# Shaping a nanobody against a (2Fe-2S)-binding protein

The starting design is a 115-residue nanobody directed at a (2Fe-2S)-binding protein from Betaproteobacteria.

Target sequence: MPIVKFIDLEGAEHTVEAEIGQSVMQVGIANLVPDLVSECGGNCACASCHALVDEGWLDRLEPPQQLEADMLTCVQDYRSNSRLTCQIKMRPELDGLIVRVVNNGY

Starting nanobody: QVQLQESGGGLVQPGGSLRLSCAASGSDFSKYMFGWYRQPPGKQREWVATITKRGYTLYADSVKGRFAISRDNAKNTVYLQMNDLKPEDTAVYYCNARRRRDRSWGQGTQVTVSS

The predicted pose of the binder on its target:
């Protein structure tokens, strides 16, 4: 099973197993990673699942589609590696993915 | 910070329609995404619909095909057209706006669907 490393707001690392097809948001919430929230249940309709993908992993992801890109213009503290974690589905190629939790004002 | 005022709630029979309005002031309306949320009696607030800055619309499964969110940038107003209303749609409906660090909620408008 692929693993995901979440780095929380205090810098603590949470290394967790993901099922193929789970979103990164679902993985984090199911494993009680602090400060990950889901106001819209993963429908790409809120900014609560915004996080930073580690720069070494960014080019292994498909670019955000138009809806996600539009939503990202409204997130707090946008960065070039900002993603909505509900839009990233775990697959074997993402084994070891590193995601940094950010303060989204929720 | 943007300020929001909802209106248009009321009592309606099942199968009826209502149109909610959310008037926004105090900031550049075109820079915000907007959403509608609702809080049913005795339950937590739940997401209903979102309209993005570019006008993409998204809906909770429970309201798809019955509700329509829209925005009028010239009037600084967001709407929620609610059709085929059901008793489970009874709630206080809240408008929400978000732009980066600026997030605002309205005070809510009561919608009651009762036979």
């Amino acid at each position: 099973m692929p693993i995901v490393k979440f780095i929380d707001l205090e810098g603590a690392e949470h290394t967790v197993e993901a099922e193929i097809g789970q979103s990164v948001m679902q993985v984090g919430i199911a494993n009680l990673v602090p400060d990950l929230v889901s106001e819209c249940g993963g429908n790409c309709a809120c900014a609560s699942c915004h996080a930073l993908v580690d720069e070494g992993w960014l080019d292994r992801l498909e670019p955000p589609q138009q809806l996600e890109a539009d939503m990202l213009t409204c997130v707090q503290d946008y960065r070039s590696n900002s993603r909505l974690t509900c839009q990233i589905k775990m697959r074997p190629e993402l084994d070891g993915l590193i995601v940094r939790v950010v303060n989204n004002g929720y | 910070q943007v300020q929001l005022q909802e209106s248009g709630g009321g009592l309606v029979q099942p199968g009826g329609s209502l149109r909610l309005s959310c008037a926004a002031s105090g900031s550049d309306f075109s820079k915000y995404m907007f959403g509608w949320y609702r809080q049913p009696p005795g339950k937590q607030r739940e997401w209903v619909a979102t309209i993005t800055k570019r006008g993409y619309t998204l809906y909770a499964d429970s309201v798809k095909g019955r509700f329509a969110i829209s925005r009028d940038n010239a009037k600084n107003t967001v709407y929620l057209q609610m059709n085929d209303l059901k008793p489970e749609d009874t709630a206080v409906y809240y408008c929400n706006a978000r732009r980066r660090r600026d997030r605002s909620w309205g005070q809510g408008t009561q919608v009651t669907v009762s036979s």

Residues are numbered sequentially along each chain, not by an antibody scheme. All structures and binding effects here are computed, and only experiments could confirm them.

The nanobody's CDR1 residue M33 rests against target C46, M71 and C74. CDR2 lies along the target's helical stretch from Q66 to C74, while CDR3 reaches target C74, Q76, D77 and Y106. In the framework, W47 covers target C40, N43 and A45, and Y37 hydrogen-bonds to target E39. Each design is made from, and compared with, the best so far, called the parent sequence.

## CDR1 and the patch around target C74

M33Y+K53S is predicted to diminish binding. In the parent sequence, CDR2 residue K53 hydrogen-bonds to target T73 and leans on C74, which a short serine may be unable to do. The mutant has no reliable modelled complex, and the two mutations' effects cannot be separated.

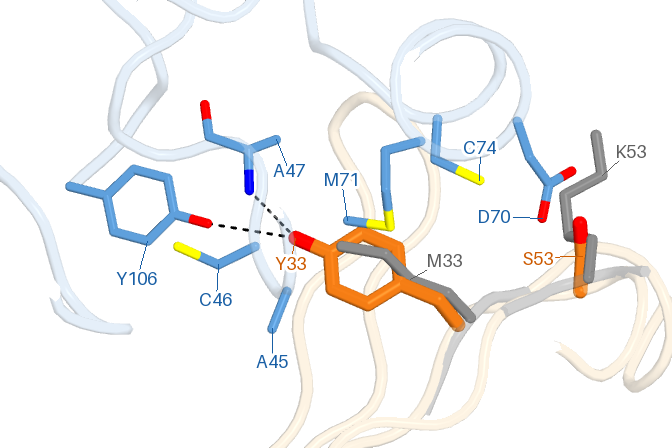
M33Y+K53S near target C46, M71 and C74, with old side chains in gray, new ones in orange and target residues in blue. Throughout, dashed lines are the polar contacts of just the one model drawn; the description keeps to bonds found in a majority of the models.

M33E alone brings a large predicted loss. No dependable pose emerges, but a carboxylate is plausibly costly to bury against the mostly nonpolar target C46, M71 and C74.

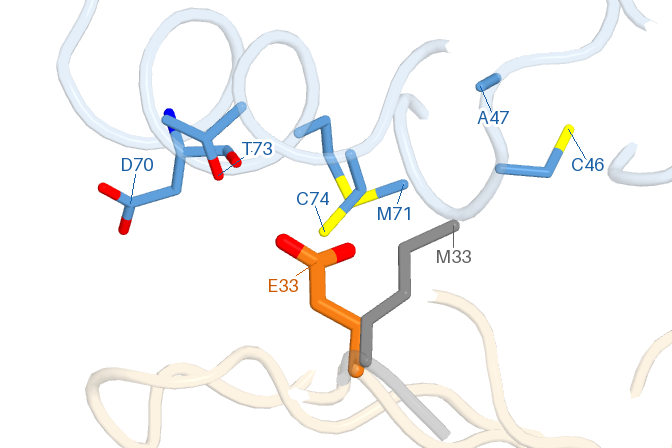
M33E beside target C46, M71 and C74.

M33L+R100L ranks lower. Leucine keeps position 33 hydrophobic but adds a branch, and in CDR3 it replaces an arginine whose backbone hydrogen-bonds to that of target C74. The docking is too uncertain to show which change matters.

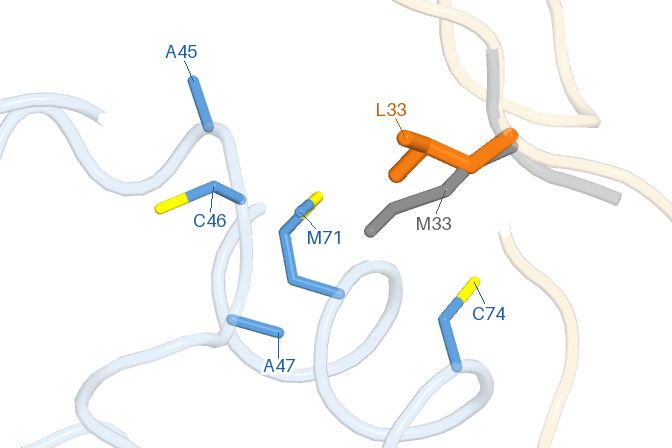
M33L with target C46, A47, M71 and C74.

M33Y+R99W is predicted to boost binding and becomes the parent sequence. Y33 keeps methionine's contacts and adds hydrogen bonds to target Y106 and the backbone of target A47. In CDR3, W99 settles against target C74, which arginine only grazed, while neighboring R98 lets go of target A47 and C74. Aromatic rings seem to suit this sulfur-rich patch, although neither mutation can take sole credit.

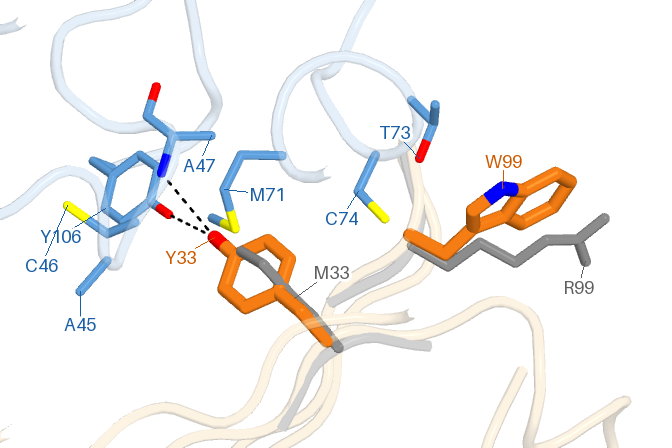
M33Y+R99W around target A47, M71, C74 and Y106.

## The flanking loops, CDR2 and CDR3

Y56E+R100H is inferior by the score. In CDR2, Y56 lay across target Q66, L67 and D70 and hydrogen-bonded to Q66. Glutamate gives this up and brings a negative charge near target D70, while the binder's T52 and R54 lose their hydrogen bonds to that residue. H100 keeps the backbone bond, adds packing with target C74 and bonds to the backbone of target T73, so repulsion in CDR2 is a plausible but unproven cause.

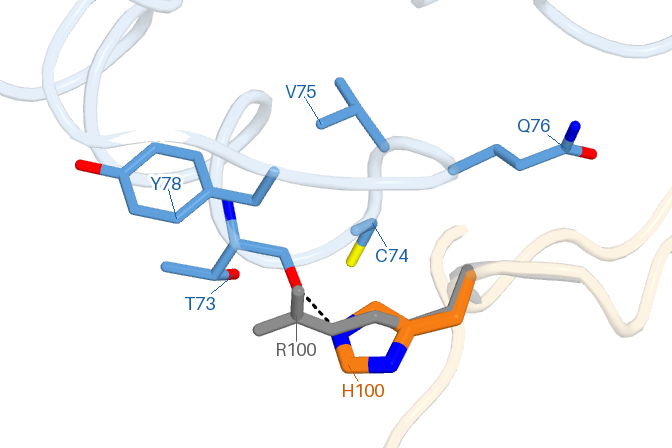
R100H beside target T73, C74 and Q76.

R100Y+R103S ranks far lower, with no trustworthy pose. Besides altering the residue paired with target C74, it removes CDR3's R103, which hydrogen-bonded to target Q76 and the backbone of G105. Serine probably cannot span that distance.

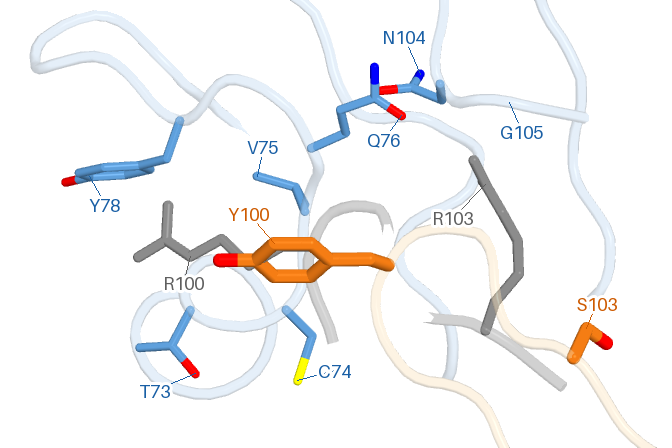
R100Y+R103S near target C74, Q76 and G105.

Y56H+R98K gives a predicted loss. K98 stays against target Y106 and trades arginine's hydrogen bond there for a salt bridge with target E39. The smaller H56 retains only target L67, and the binder's R54 loses its backbone bond to target D70. Reduced coverage of the helix may outweigh the new charge pair.

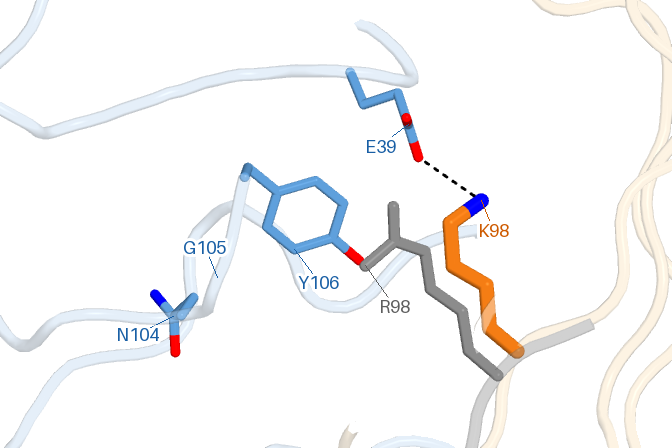
R98K with target E39 and Y106.

R100P+R103K is predicted to diminish binding sharply. Proline lacks a backbone NH and restricts the loop, which could disturb the pairing with target C74, while lysine offers fewer hydrogen-bond donors than R103. Without a credible modelled complex, both explanations are conjecture.

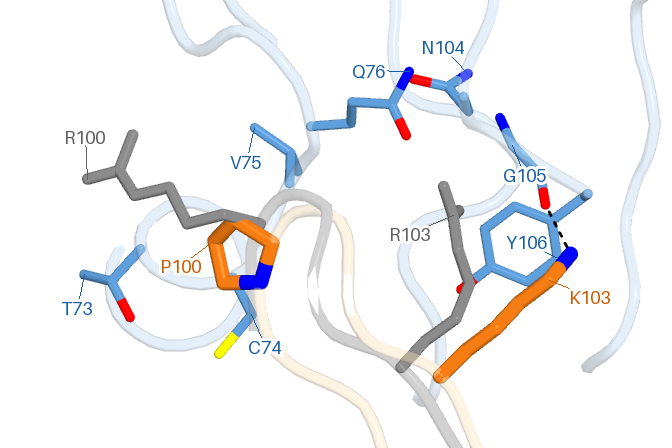
R100P+R103K near target C74, Q76 and G105.

Y33F+R54H ranks lower. F33 still fills the patch but lacks the hydroxyl that bonded to target A47 and Y106. In CDR2, H54 stays against target D70, with a different hydrogen bond replacing arginine's backbone one. The missing hydroxyl may be responsible, though the paired mutations leave this open.

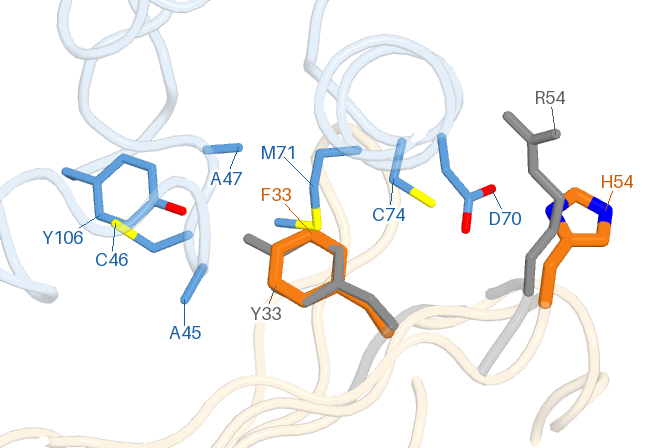
Y33F+R54H with target A47, D70, C74 and Y106.

R98F is inferior by the score. Phenylalanine gives up arginine's packing and hydrogen bond with target Y106 and lies against target A47 and C74 instead. The binder's R54 also loses its backbone bond to target D70, suggesting that the added hydrophobic contact comes with a poorer fit elsewhere.

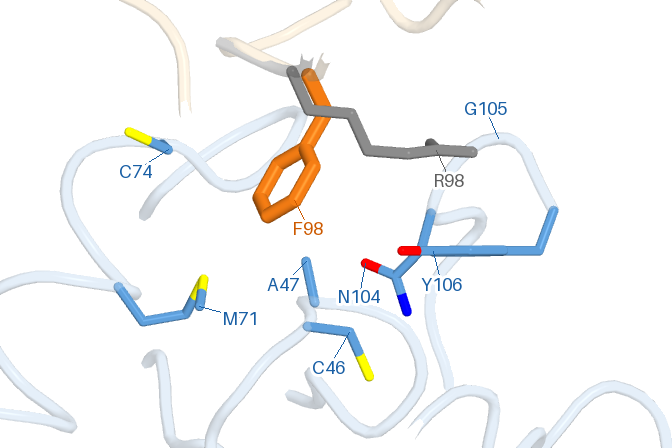
R98F among target A47, C74 and Y106.

K53N produces a large predicted loss and leaves the binding mode unresolved. Lysine's long aliphatic stem lay against target C74, and its length, its charge or both appear to matter. Shortening this residue may therefore also explain why M33Y fared poorly alongside K53S.

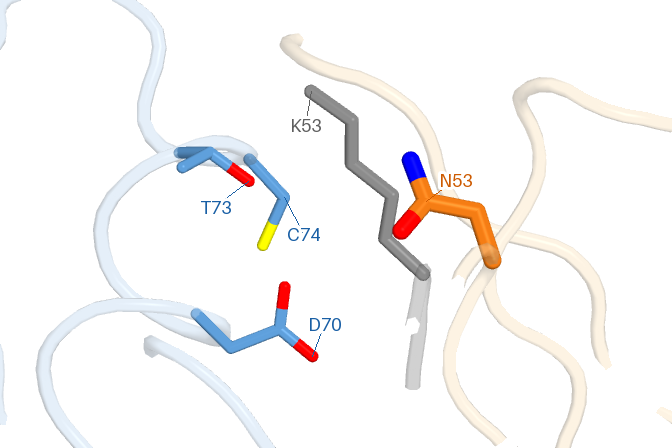
K53N near target D70, T73 and C74.

R98H is a predicted gain and is carried forward. Histidine remains against target Y106 without arginine's hydrogen bond, and the binder's R103 shifts its packing from target G105 to Y106. That shift also occurred in the lower-ranked K98 and F98 designs, so it cannot explain the gain by itself. A compact polar ring may simply fit better, but the contacts do not settle the matter.

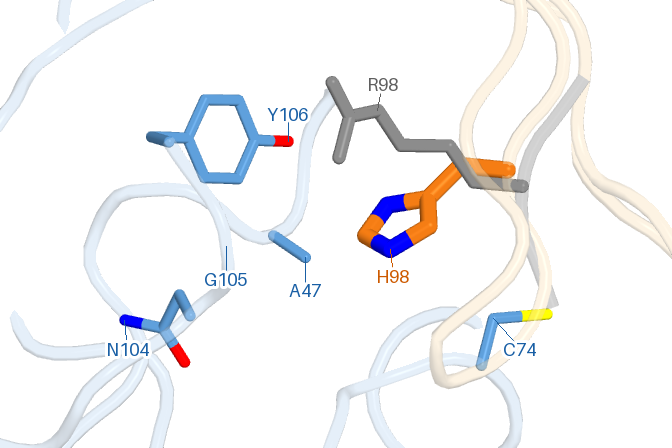
R98H beside target G105 and Y106.

## Along the target helix and its edges

T52N leaves the ranking essentially unchanged, and the parent sequence stays. In CDR2, threonine hydrogen-bonded to target D70 and touched M71, whereas asparagine only brushes target L67 and D70. The binder's Y56 loses its bond to target Q66, and R54 swaps its backbone bond to target D70 for a salt bridge that may compensate.

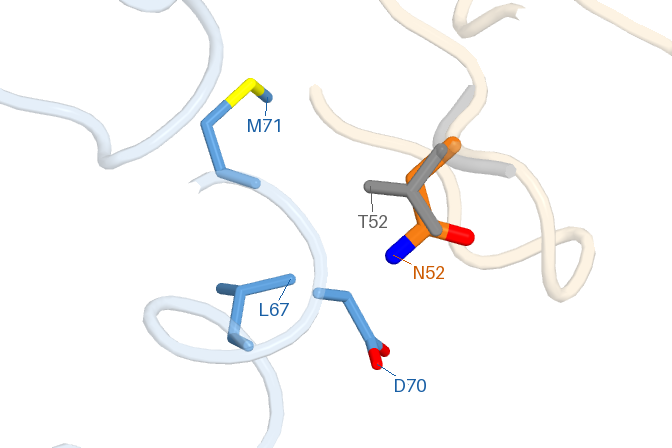
T52N with target L67, D70 and M71.

T52S is predicted to diminish binding. Serine keeps the hydrogen bond to target D70, and the binder's R54 gains a salt bridge there, but contact with target M71 disappears along with threonine's methyl group. Since asparagine lost that contact without penalty, the contacts do not fully explain this result.

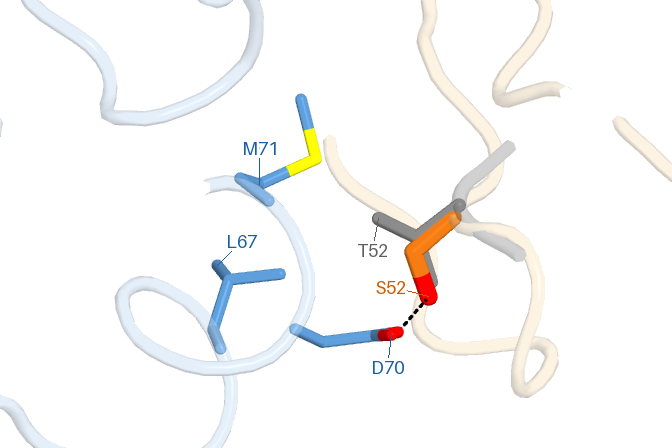
T52S with target L67, D70 and M71.

R100Y on its own ranks far lower. Tyrosine preserves the backbone pairing with target C74 and adds side-chain contact there, but loses the hydrogen bond that R100 makes to the backbone of target T73 in this parent sequence. Arginine's positive charge may matter near this acidic surface, which would fit the losses in every design that replaces it.

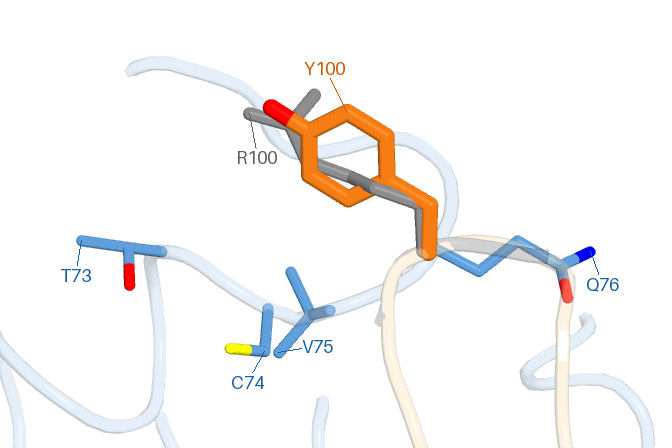
R100Y beside target T73, C74 and Q76.

L58V is superior by the score and becomes the parent sequence. This CDR2 residue touches target A45 and L67 both before and after, and the binder's T52 now also nestles against target D70. The shorter side chain may let the loop sit more snugly.

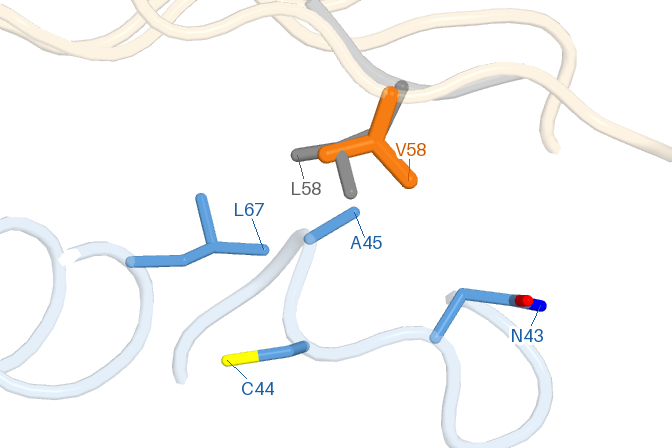
L58V between target A45 and L67.

R54K makes no appreciable predicted difference and is not kept. Lysine reproduces both the packing and the backbone hydrogen bond with target D70, consistent with an interaction that does not need arginine's guanidinium group.

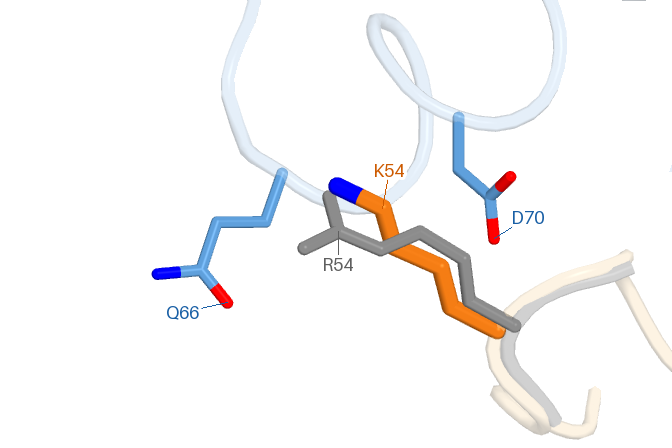
R54K near target Q66 and D70.

## What the target wants from a binder

The best design carries M33Y+L58V+R98H+R99W. It ranks far higher than the start, and its interface is predicted with confidence.

Final nanobody: QVQLQESGGGLVQPGGSLRLSCAASGSDFSKYYFGWYRQPPGKQREWVATITKRGYTVYADSVKGRFAISRDNAKNTVYLQMNDLKPEDTAVYYCNAHWRRDRSWGQGTQVTVSS

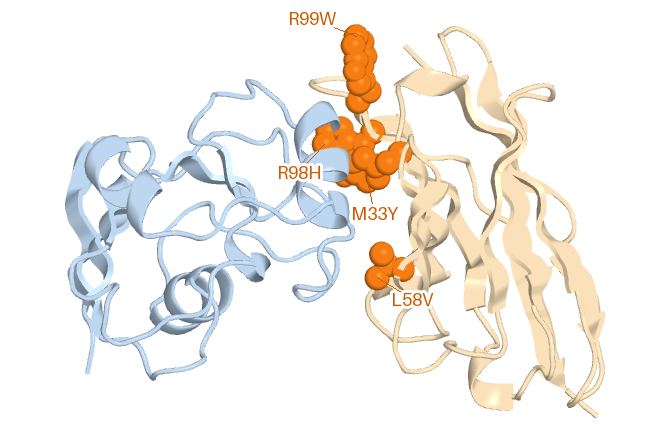
The whole final complex, with the target in pale blue, the nanobody in pale orange and side chains that differ from the start as orange spheres.

The predictions favor covering target C46, M71 and C74 with uncharged, bulky side chains. The binder's Y33 and W99 do this together, and the tyrosine also hydrogen-bonds to the backbone of target A47. Along the helix, they favor a long, basic residue at binder position 53, a broad aromatic at 56 and a compact hydrophobe at 58. Arginine and lysine serve equally at 54, as do threonine and asparagine at 52.

In CDR3, the preferred residues are histidine at 98 and arginine at 100, with R103 retained near target G105 and Y106. The model also has the binder's R101 pairing with target D77, Y37 and R45 engaging target E39, and W47 and T50 covering target A45, although none of these positions was varied.

The predictions argue against glutamate at binder position 33, serine at 52, a short side chain at 53, phenylalanine at 98 and tyrosine at 100. Less directly, they discourage a negative charge facing target D70. Added contacts alone are a poor guide, since several designs gain them and still rank lower.